Recognition of staphylococcal ComK by a nanobody

The site considered here on ComK, a competence protein from Staphylococcus, poses a mixed chemical problem. Its strands, loops and helices present aliphatic and aromatic side chains interspersed with lysines and exposed peptide groups. A binder must cover the nonpolar surface while giving any polar group it buries a partner to replace water. Every structure and every statement about binding below comes from computation, not experiment.

The target sequence is: MTPIAKLLYFKSVIGPENLTISQFTTHQFTYPSTINNTLHYFLETHQKSYTLQIKQARQILKIRKFVPIYVKKDIILFPLKTQRAPIQYYINAHMITGLKSQGPQTIIFFENGFHITN

The starting nanobody, 122 residues long, is: EVQLQASGGGLVQAGGSLRLSCAASGSNPIIFNMAWYRQSPGKERELVAKSVFGVPSSADSVKGRFTISNDAAKNTVDLQMNSLKPEDTAVYYCNAMSISERGGSIGLGQVWGQGTQVTVSS

A model of the two together, with the target as the first chain:
């Protein structure tokens, strides 16, 4: 059976040109765009609107900031950032398998043994 | 800090049903993922079902038999277990992951409940 690619996260790479890494269980892809633009494009390919998804999430979850974005049953993205910095990640909450505190940081584990540190 | 209380385990005949309940209590933050795991002797703990931002899913081994449901107002998640089999015998644990905002940063946390024994006799 061919392994099925599952989206783990989008990661912002800040520099002279803004890049976004999309990390899957099987591969990684780089978009030549900001993380927000990449997210909006991704939502469009799934017949979703960023504004509508945010409005719905705020109504259901009563969260004013850092609201999750529902794409489909196995893709639910929410932002990670520190203090006043721009959003660094949109992570797929469906794929999180564990968390581990390490000092001031948190290690976020995904299916397939992948992890990020925030 | 979030605390979890699991309940509803017990002894049941094969083909029967049980409903487990996991209640979360403690100070804010927002719980975004509540899940049930189980562990049989000599095996690793395995995911049974989860509710991620209220979106339910179940492991293939229990699909069609176990249904997870949550009540966000009460911060509870229940696992309805139907058509129970002896191989479902295990200690069942609930797990919660939380999100909090601290000075503009997003913090994530995780907590495990105490286990509740489910025993399915033939």
């Amino acid at each position: 059976m061919t392994p099925i690619a599952k989206l783990l996260y989008f990661k912002s790479v800040i520099g002279p040109e803004n890049l976004t890494i999309s990390q899957f269980t099987t591969h990684q892809f780089t978009y030549p765009s900001t993380i927000n633009n990449t997210l909006h494009y991704f939502l469009e390919t799934h017949q979703k609107s960023y504004t509508l998804q945010i409005k719905q999430a705020r109504q259901i979850l009563k969260i004013r900031k850092f609201v999750p974005i529902y794409v489909k049953k196995d893709i639910i993205l929410f932002p990670l950032k520190t203090q006043r910095a721009p959003i660094q990640y949109y992570i797929n909450a469906h794929m999180i398998t564990g968390l581990k505190s390490q000092g001031p940081q948190t290690i976020i584990f995904f299916e397939n043994g992948f992890h990020i540190t925030n | 800090e979030v605390q979890l209380q699991a309940s509803g385990g017990g002894l049941v005949q094969a083909g029967g049903s049980l409903r487990l309940s996991c209640a979360a209590s403690g100070s804010n933050p927002i719980i975004f993922n509540m899940a049930w795991y189980r562990q049989s002797p000599g095996k690793e703990r395995e995911l049974v079902a989860k509710s991620v931002f209220g979106v339910p899913s179940s492991a293939d081994s229990v699909k069609g038999r176990f249904t997870i449901s949550n009540d966000a107002a009460k911060n509870t998640v229940d696992l309805q277990m139907n058509s129970l089999k002896p191989e479902d015998t295990a200690v069942y644990y609930c797990n919660a992951m939380s999100i909090s905002e601290r000075g503009g940063s997003i913090g994530l946390g995780q907590v495990w409940g105490q286990g509740t024994q489910v025993t399915v006799s033939s």

Numbering runs sequentially along each chain and follows no antibody scheme. All three of the nanobody's binding loops, CDR1, CDR2 and CDR3, reach the target. Mutations are always in the nanobody, and each mutant is built from and compared with the current lead, initially the starting design.

The first mutant combines G103P and L108D in CDR3. G103 only grazes the target's Q83, whereas L108 rests against its F78, L99 and I108. The modelled interface deteriorates sharply, and no reliable pose emerges. A carboxylate would be costly to bury among these nonpolar residues, but the proline may also distort the loop, so neither mutation can be blamed alone.

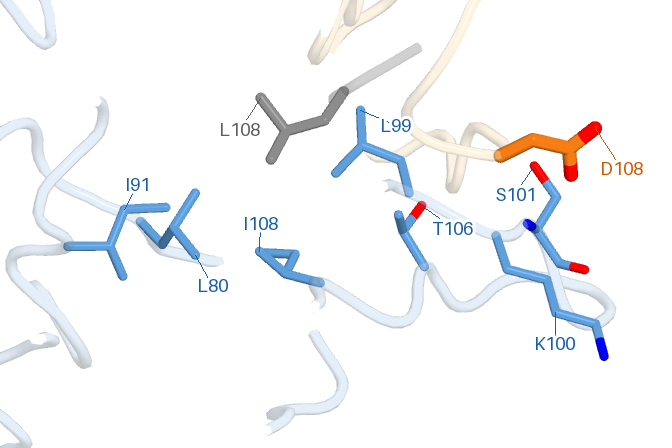
L108D, laid onto the earlier design's pose near target L80, L99, T106 and I108, with the old side chain gray, the new one orange and target residues blue. In every panel, a dashed line is a polar contact in that particular model; the discussion ignores those that don't recur across predictions.

Also in CDR3, S105D is paired with G109P. S105 lies against the target's T82 and hydrogen-bonds to the backbone of its Q83, while G109 brushes target L99. The pair is predicted to impair binding severely and leaves the binding mode uncertain. Proline may forbid a backbone shape that glycine allows, or aspartate may fit poorly in place of the serine.

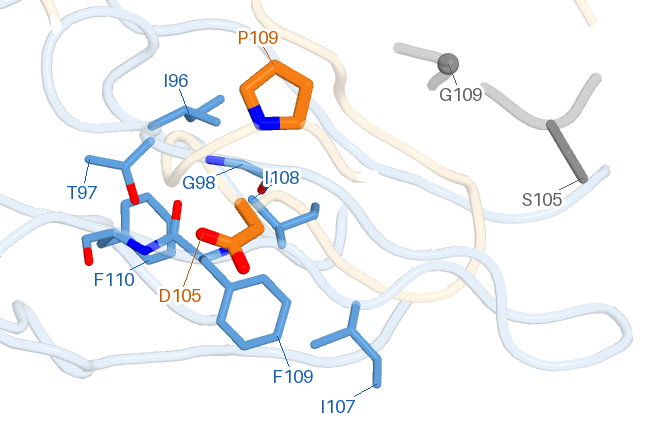
S105D and G109P, laid onto the earlier design's pose, with target I96, T97, G98 and I108 among the residues drawn.

F32G in CDR1 and F53V in CDR2 remove aromatic rings. F32 covers the target's F78, A93 and I96, and F53 spans its L61, P68, I76, F78 and A93. This mutant underperforms in silico by a wide margin, with no dependable placement on ComK. Glycine and valine probably leave much of this hydrophobic patch unfilled.

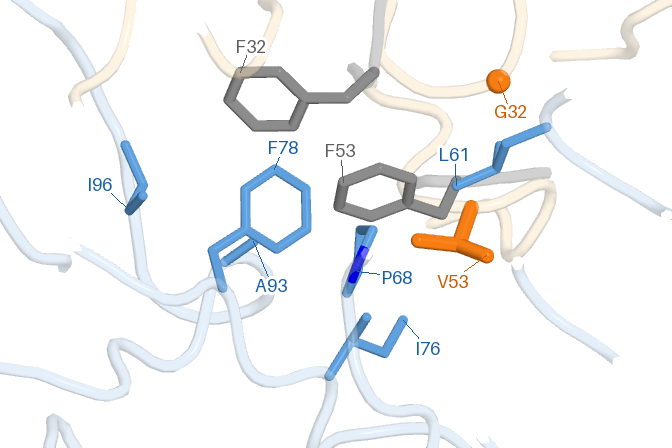
F53V and F32G with target L61, P68, I76, F78, A93 and I96.

E101D shortens an acidic CDR3 side chain that lies along the target's K65 and F66 and forms a salt bridge with the lysine. The modelled interface improves, and the mutant becomes the current lead. D101 keeps the salt bridge and the contact with F66. A shorter side chain may give up less freedom on pairing, but the contacts show no clear source for the gain.

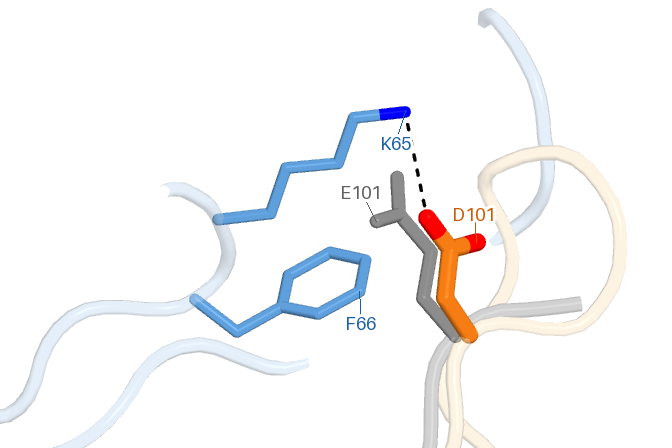
E101D beside target K65 and F66.

The next mutant carries V52I in CDR2 and Q110F in CDR3. V52 sits against the target's I76, A93 and H94, while Q110 touches target L99 and hydrogen-bonds to its backbone. Predicted binding diminishes greatly, and the complex cannot be modelled with confidence. A phenyl ring cannot supply that hydrogen bond, and isoleucine may crowd the space that valine occupies.

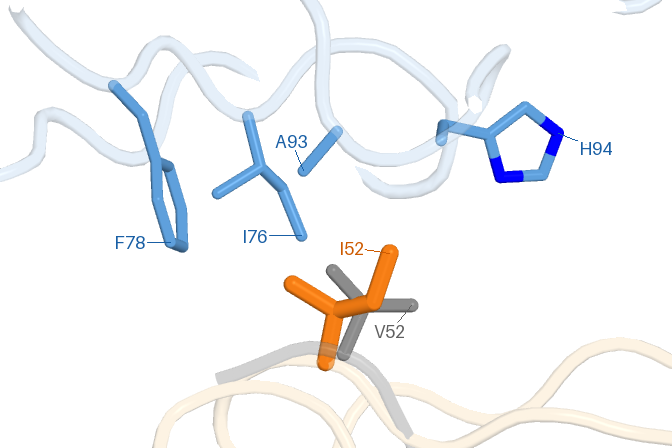
V52I among target I76, F78, A93 and H94.

F32W and V52L enlarge the side chains on either side of the target's A93, where F32 also reaches target I96 and V52 meets target I76 and H94. The modelled interface deteriorates markedly. L52 keeps the valine's partners, but W32 retains only A93. Nearby, F53 loses A93 and V55 leaves the target's Y70 and K73, although I106 gains target P79. The added bulk plausibly displaces CDR2 from a close fit.

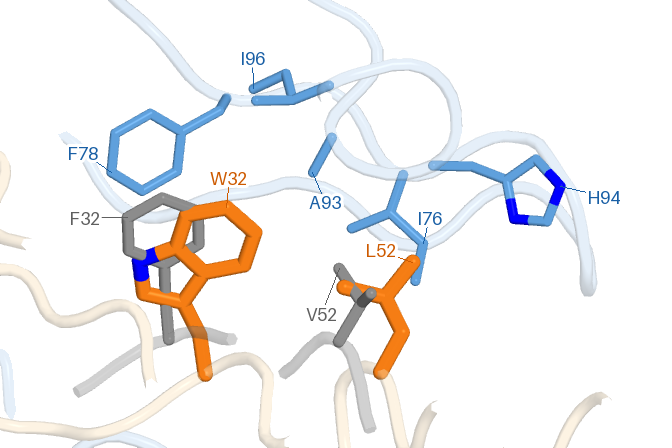
V52L and F32W with target I76, F78, A93, H94 and I96.

F53L and S105W alter the ring that spans the target's hydrophobic patch and the serine that bonds to its Q83 backbone. Together they are predicted to diminish binding substantially. L53 no longer reaches A93, and W105 trades the target's T82 and Q83 for packing against its K81. The framework residue Y37 gains a hydrogen bond to the backbone of target T97, but F32 loses target I96 and D101 loses both K65 and F66. Such scattered changes suggest that the loops have shifted.

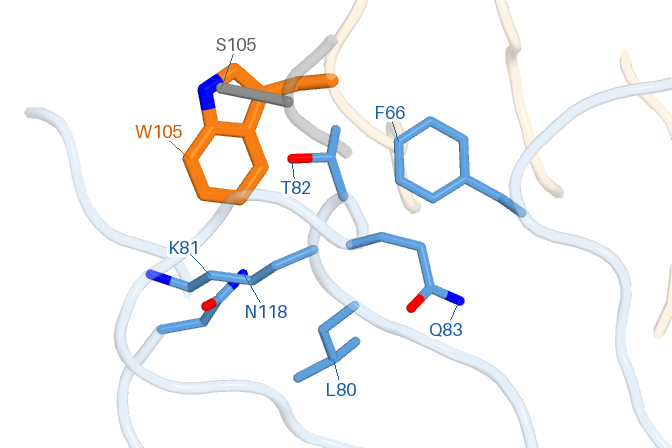
S105W with target F66, L80, K81, T82, Q83 and N118.

M97H and G109I both lie in CDR3, where M97 stretches across the target's I96, G98 and L99 and G109 lightly touches L99. The mutant falls far behind the current lead in silico. H97 keeps only L99, and I109 adds no appreciable contact. A rigid, polar imidazole probably follows this surface less well than flexible methionine, though a branched residue at 109 could also strain the loop.

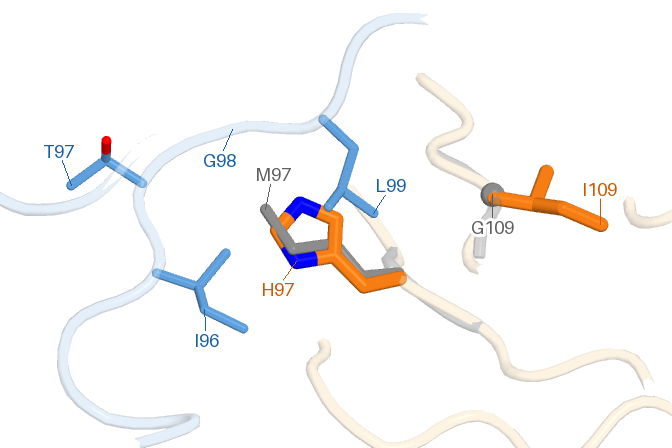
M97H and G109I along target I96, T97, G98 and L99.

S57R changes a CDR2 serine that skims the target's K73 and H94, and the accompanying S105T adds a methyl group beside its T82 and Q83. The combination is predicted to impair binding. T105 preserves the serine's contacts. R57 packs against and hydrogen-bonds to H94, and both R57 and the nanobody's K50 form salt bridges with target E111. L108 also picks up target L80. However, R57 approaches the like charge of target K6, and F53 loses target F78. These costs may outweigh the new ion pairs.

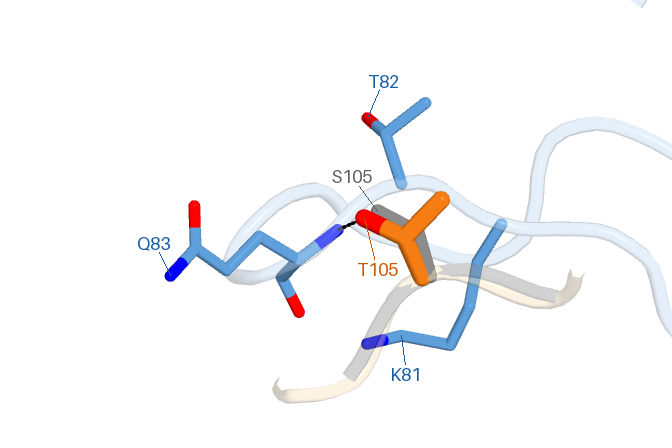
S105T beside target K81, T82 and Q83.

K50Q and P56N fall in CDR2. K50 leans on the target's H94 and hydrogen-bonds to its backbone, while P56 makes only glancing contact with target K73. The modelled interface deteriorates considerably. Q50 hydrogen-bonds to both the backbone and side chain of H94, N56 stays peripheral, and G104 gains a backbone hydrogen bond with target Q83. Yet V52 loses H94 and F53 loses target I76, so the extra polar bonds appear not to compensate for poorer packing.

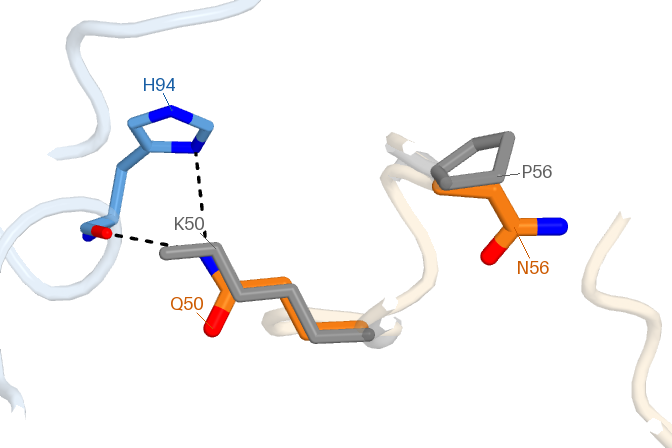
K50Q and P56N, with target H94 drawn.

Another mutant joins N33R in CDR1 with Q110E in CDR3. N33 scarcely touches the target's I96, and Q110 contacts the side chain and backbone of its L99. The pair is predicted to boost binding, and both mutations enter the current lead. R33 remains marginal, while E110 keeps the glutamine's packing and hydrogen bond. A carboxylate could accept that bond more strongly, but the unchanged contacts neither explain the gain nor assign it to one mutation.

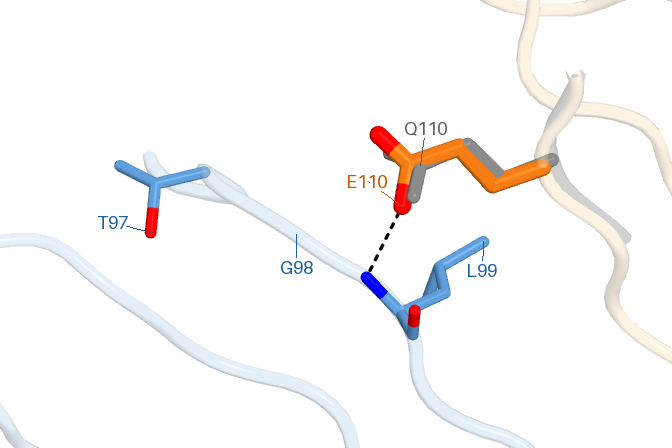
Q110E beside target T97, G98 and L99.

P56A in CDR2 and S100T in CDR3 replace residues at the fringe, near the target's K73 and F66 respectively. Predicted binding is essentially unchanged, and neither mutation is kept. A56 still only grazes K73, and T100 has no consistent partner. These positions seem to contribute little directly.

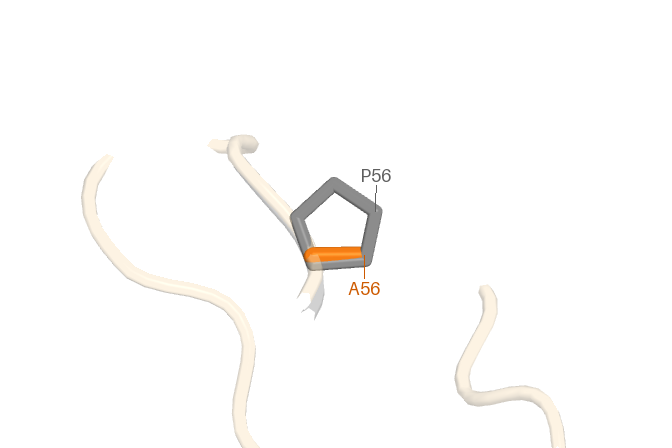
P56A, with no target residue close enough to be drawn.

I106D and G109A return to CDR3. I106 packs against the target's F66 and L80 and pairs backbone to backbone with its K81, whereas G109 just reaches target L99. This mutant outperforms the current lead in silico and replaces it. D106 preserves the isoleucine's contacts, packs against K81 and adds a side-chain hydrogen bond to the K81 backbone, while its own backbone bonds to target N118. A109 remains peripheral, but I30 in CDR1 now touches F66 and L108 touches L80. The aspartate probably suits this strand edge because its charge finds a backbone donor, although the alanine may help by steadying the loop.

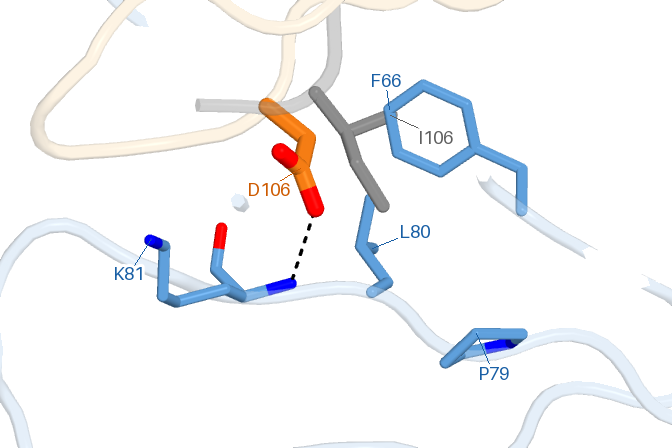
I106D with target F66, P79, L80 and K81.

R33Y puts an aromatic ring in place of the arginine that brushes the target's I96. The modelled interface deteriorates, and the arginine stays. Y33 only skims target A93 and I96. L108 gains target T106, but D106 loses its packing on F66 and L80 and its backbone pairing with K81. Position 33 therefore seems to act indirectly, perhaps through the seating of CDR3.

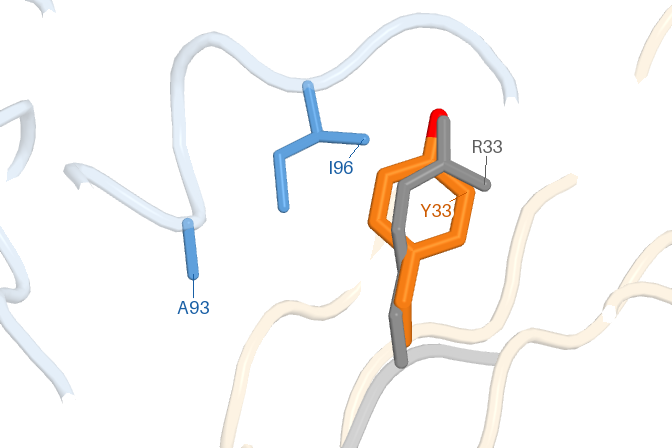
R33Y near target A93 and I96.

D101E restores the original glutamate where aspartate pairs with the target's K65. The mutant performs about as well as the current lead in silico, so aspartate is retained. E101 keeps the salt bridge and packs on K65 and F66, while R102 gains a hydrogen bond to the backbone of target P104. Either acid can reach the lysine, and the earlier advantage of aspartate may depend on the surrounding sequence.

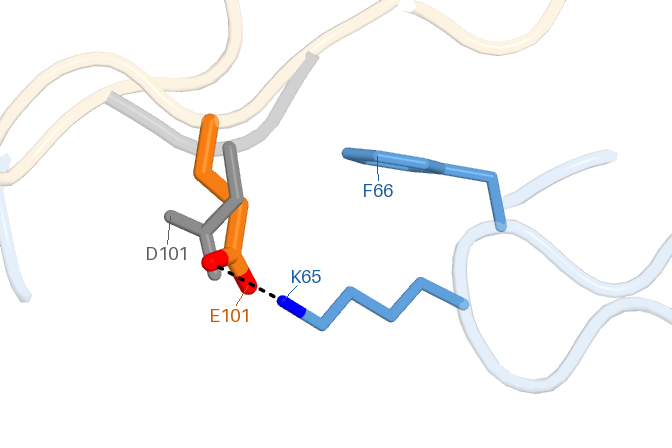
D101E beside target K65 and F66.

F53M and I99F remove a ring from CDR2 and add one to CDR3. F53 covers the target's L61, P68, I76, F78 and A93, and I99 contacts its F66 and F78. The exchange is predicted to impair binding heavily. M53 holds only I76, while F99 meets P68 and F78. F32 regains F78 and S105 reaches target N118, but I30 and D106 lose F66, and D101 loses its salt bridge. A ring supplied from CDR3 apparently cannot replace the one at 53, and may itself disturb the loop.

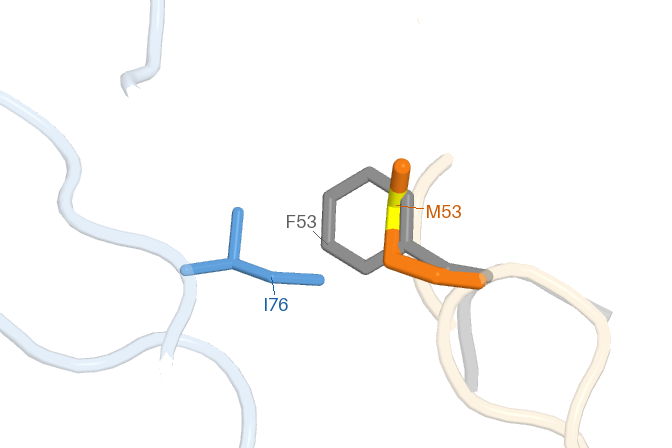
F53M beside target I76, with the old binder laid onto the new pose.

The best design overall carries N33R, E101D, I106D, G109A and Q110E. It far outperforms the starting nanobody in silico, and its interface is modelled with confidence.

Its sequence is: EVQLQASGGGLVQAGGSLRLSCAASGSNPIIFRMAWYRQSPGKERELVAKSVFGVPSSADSVKGRFTISNDAAKNTVDLQMNSLKPEDTAVYYCNAMSISDRGGSDGLAEVWGQGTQVTVSS

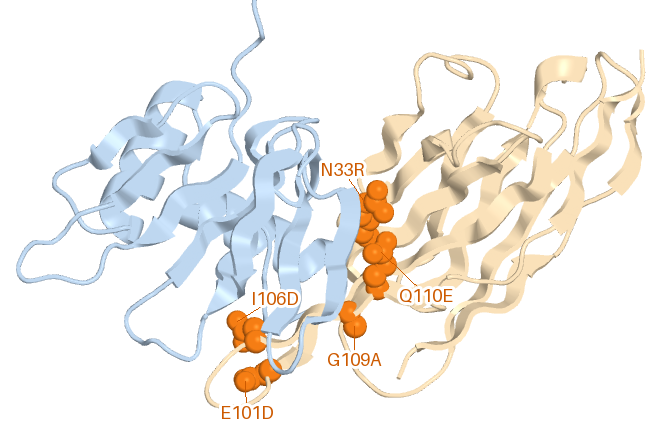
The final complex, with the target pale blue, the nanobody pale orange and side chains that differ from the start shown as orange spheres.

The predictions favor a closely fitted hydrophobic core. On the nanobody, this means phenylalanine at 32 and 53 and valine at 52 over the target patch around I76, F78 and A93, isoleucine at 99 against target F66 and F78, and methionine at 97 and leucine at 108 around target L99. Every mutant that alters these residues fares much worse, though each carries a second mutation, so their individual importance is inferred.

Around that core, the predictions favor polar groups with definite partners: an acid at 101 for target K65, aspartate at 106 for the K81 backbone, glutamate at 110 for the L99 backbone and lysine at 50 for the H94 backbone. Serine at 105 and alanine at 109 keep those positions small, and arginine is preferred to tyrosine at 33. The changes to avoid, on this computed evidence, are resizing the core side chains, burying charge among them, introducing proline at 103 or 109, and gaining peripheral hydrogen bonds or salt bridges at the expense of core packing.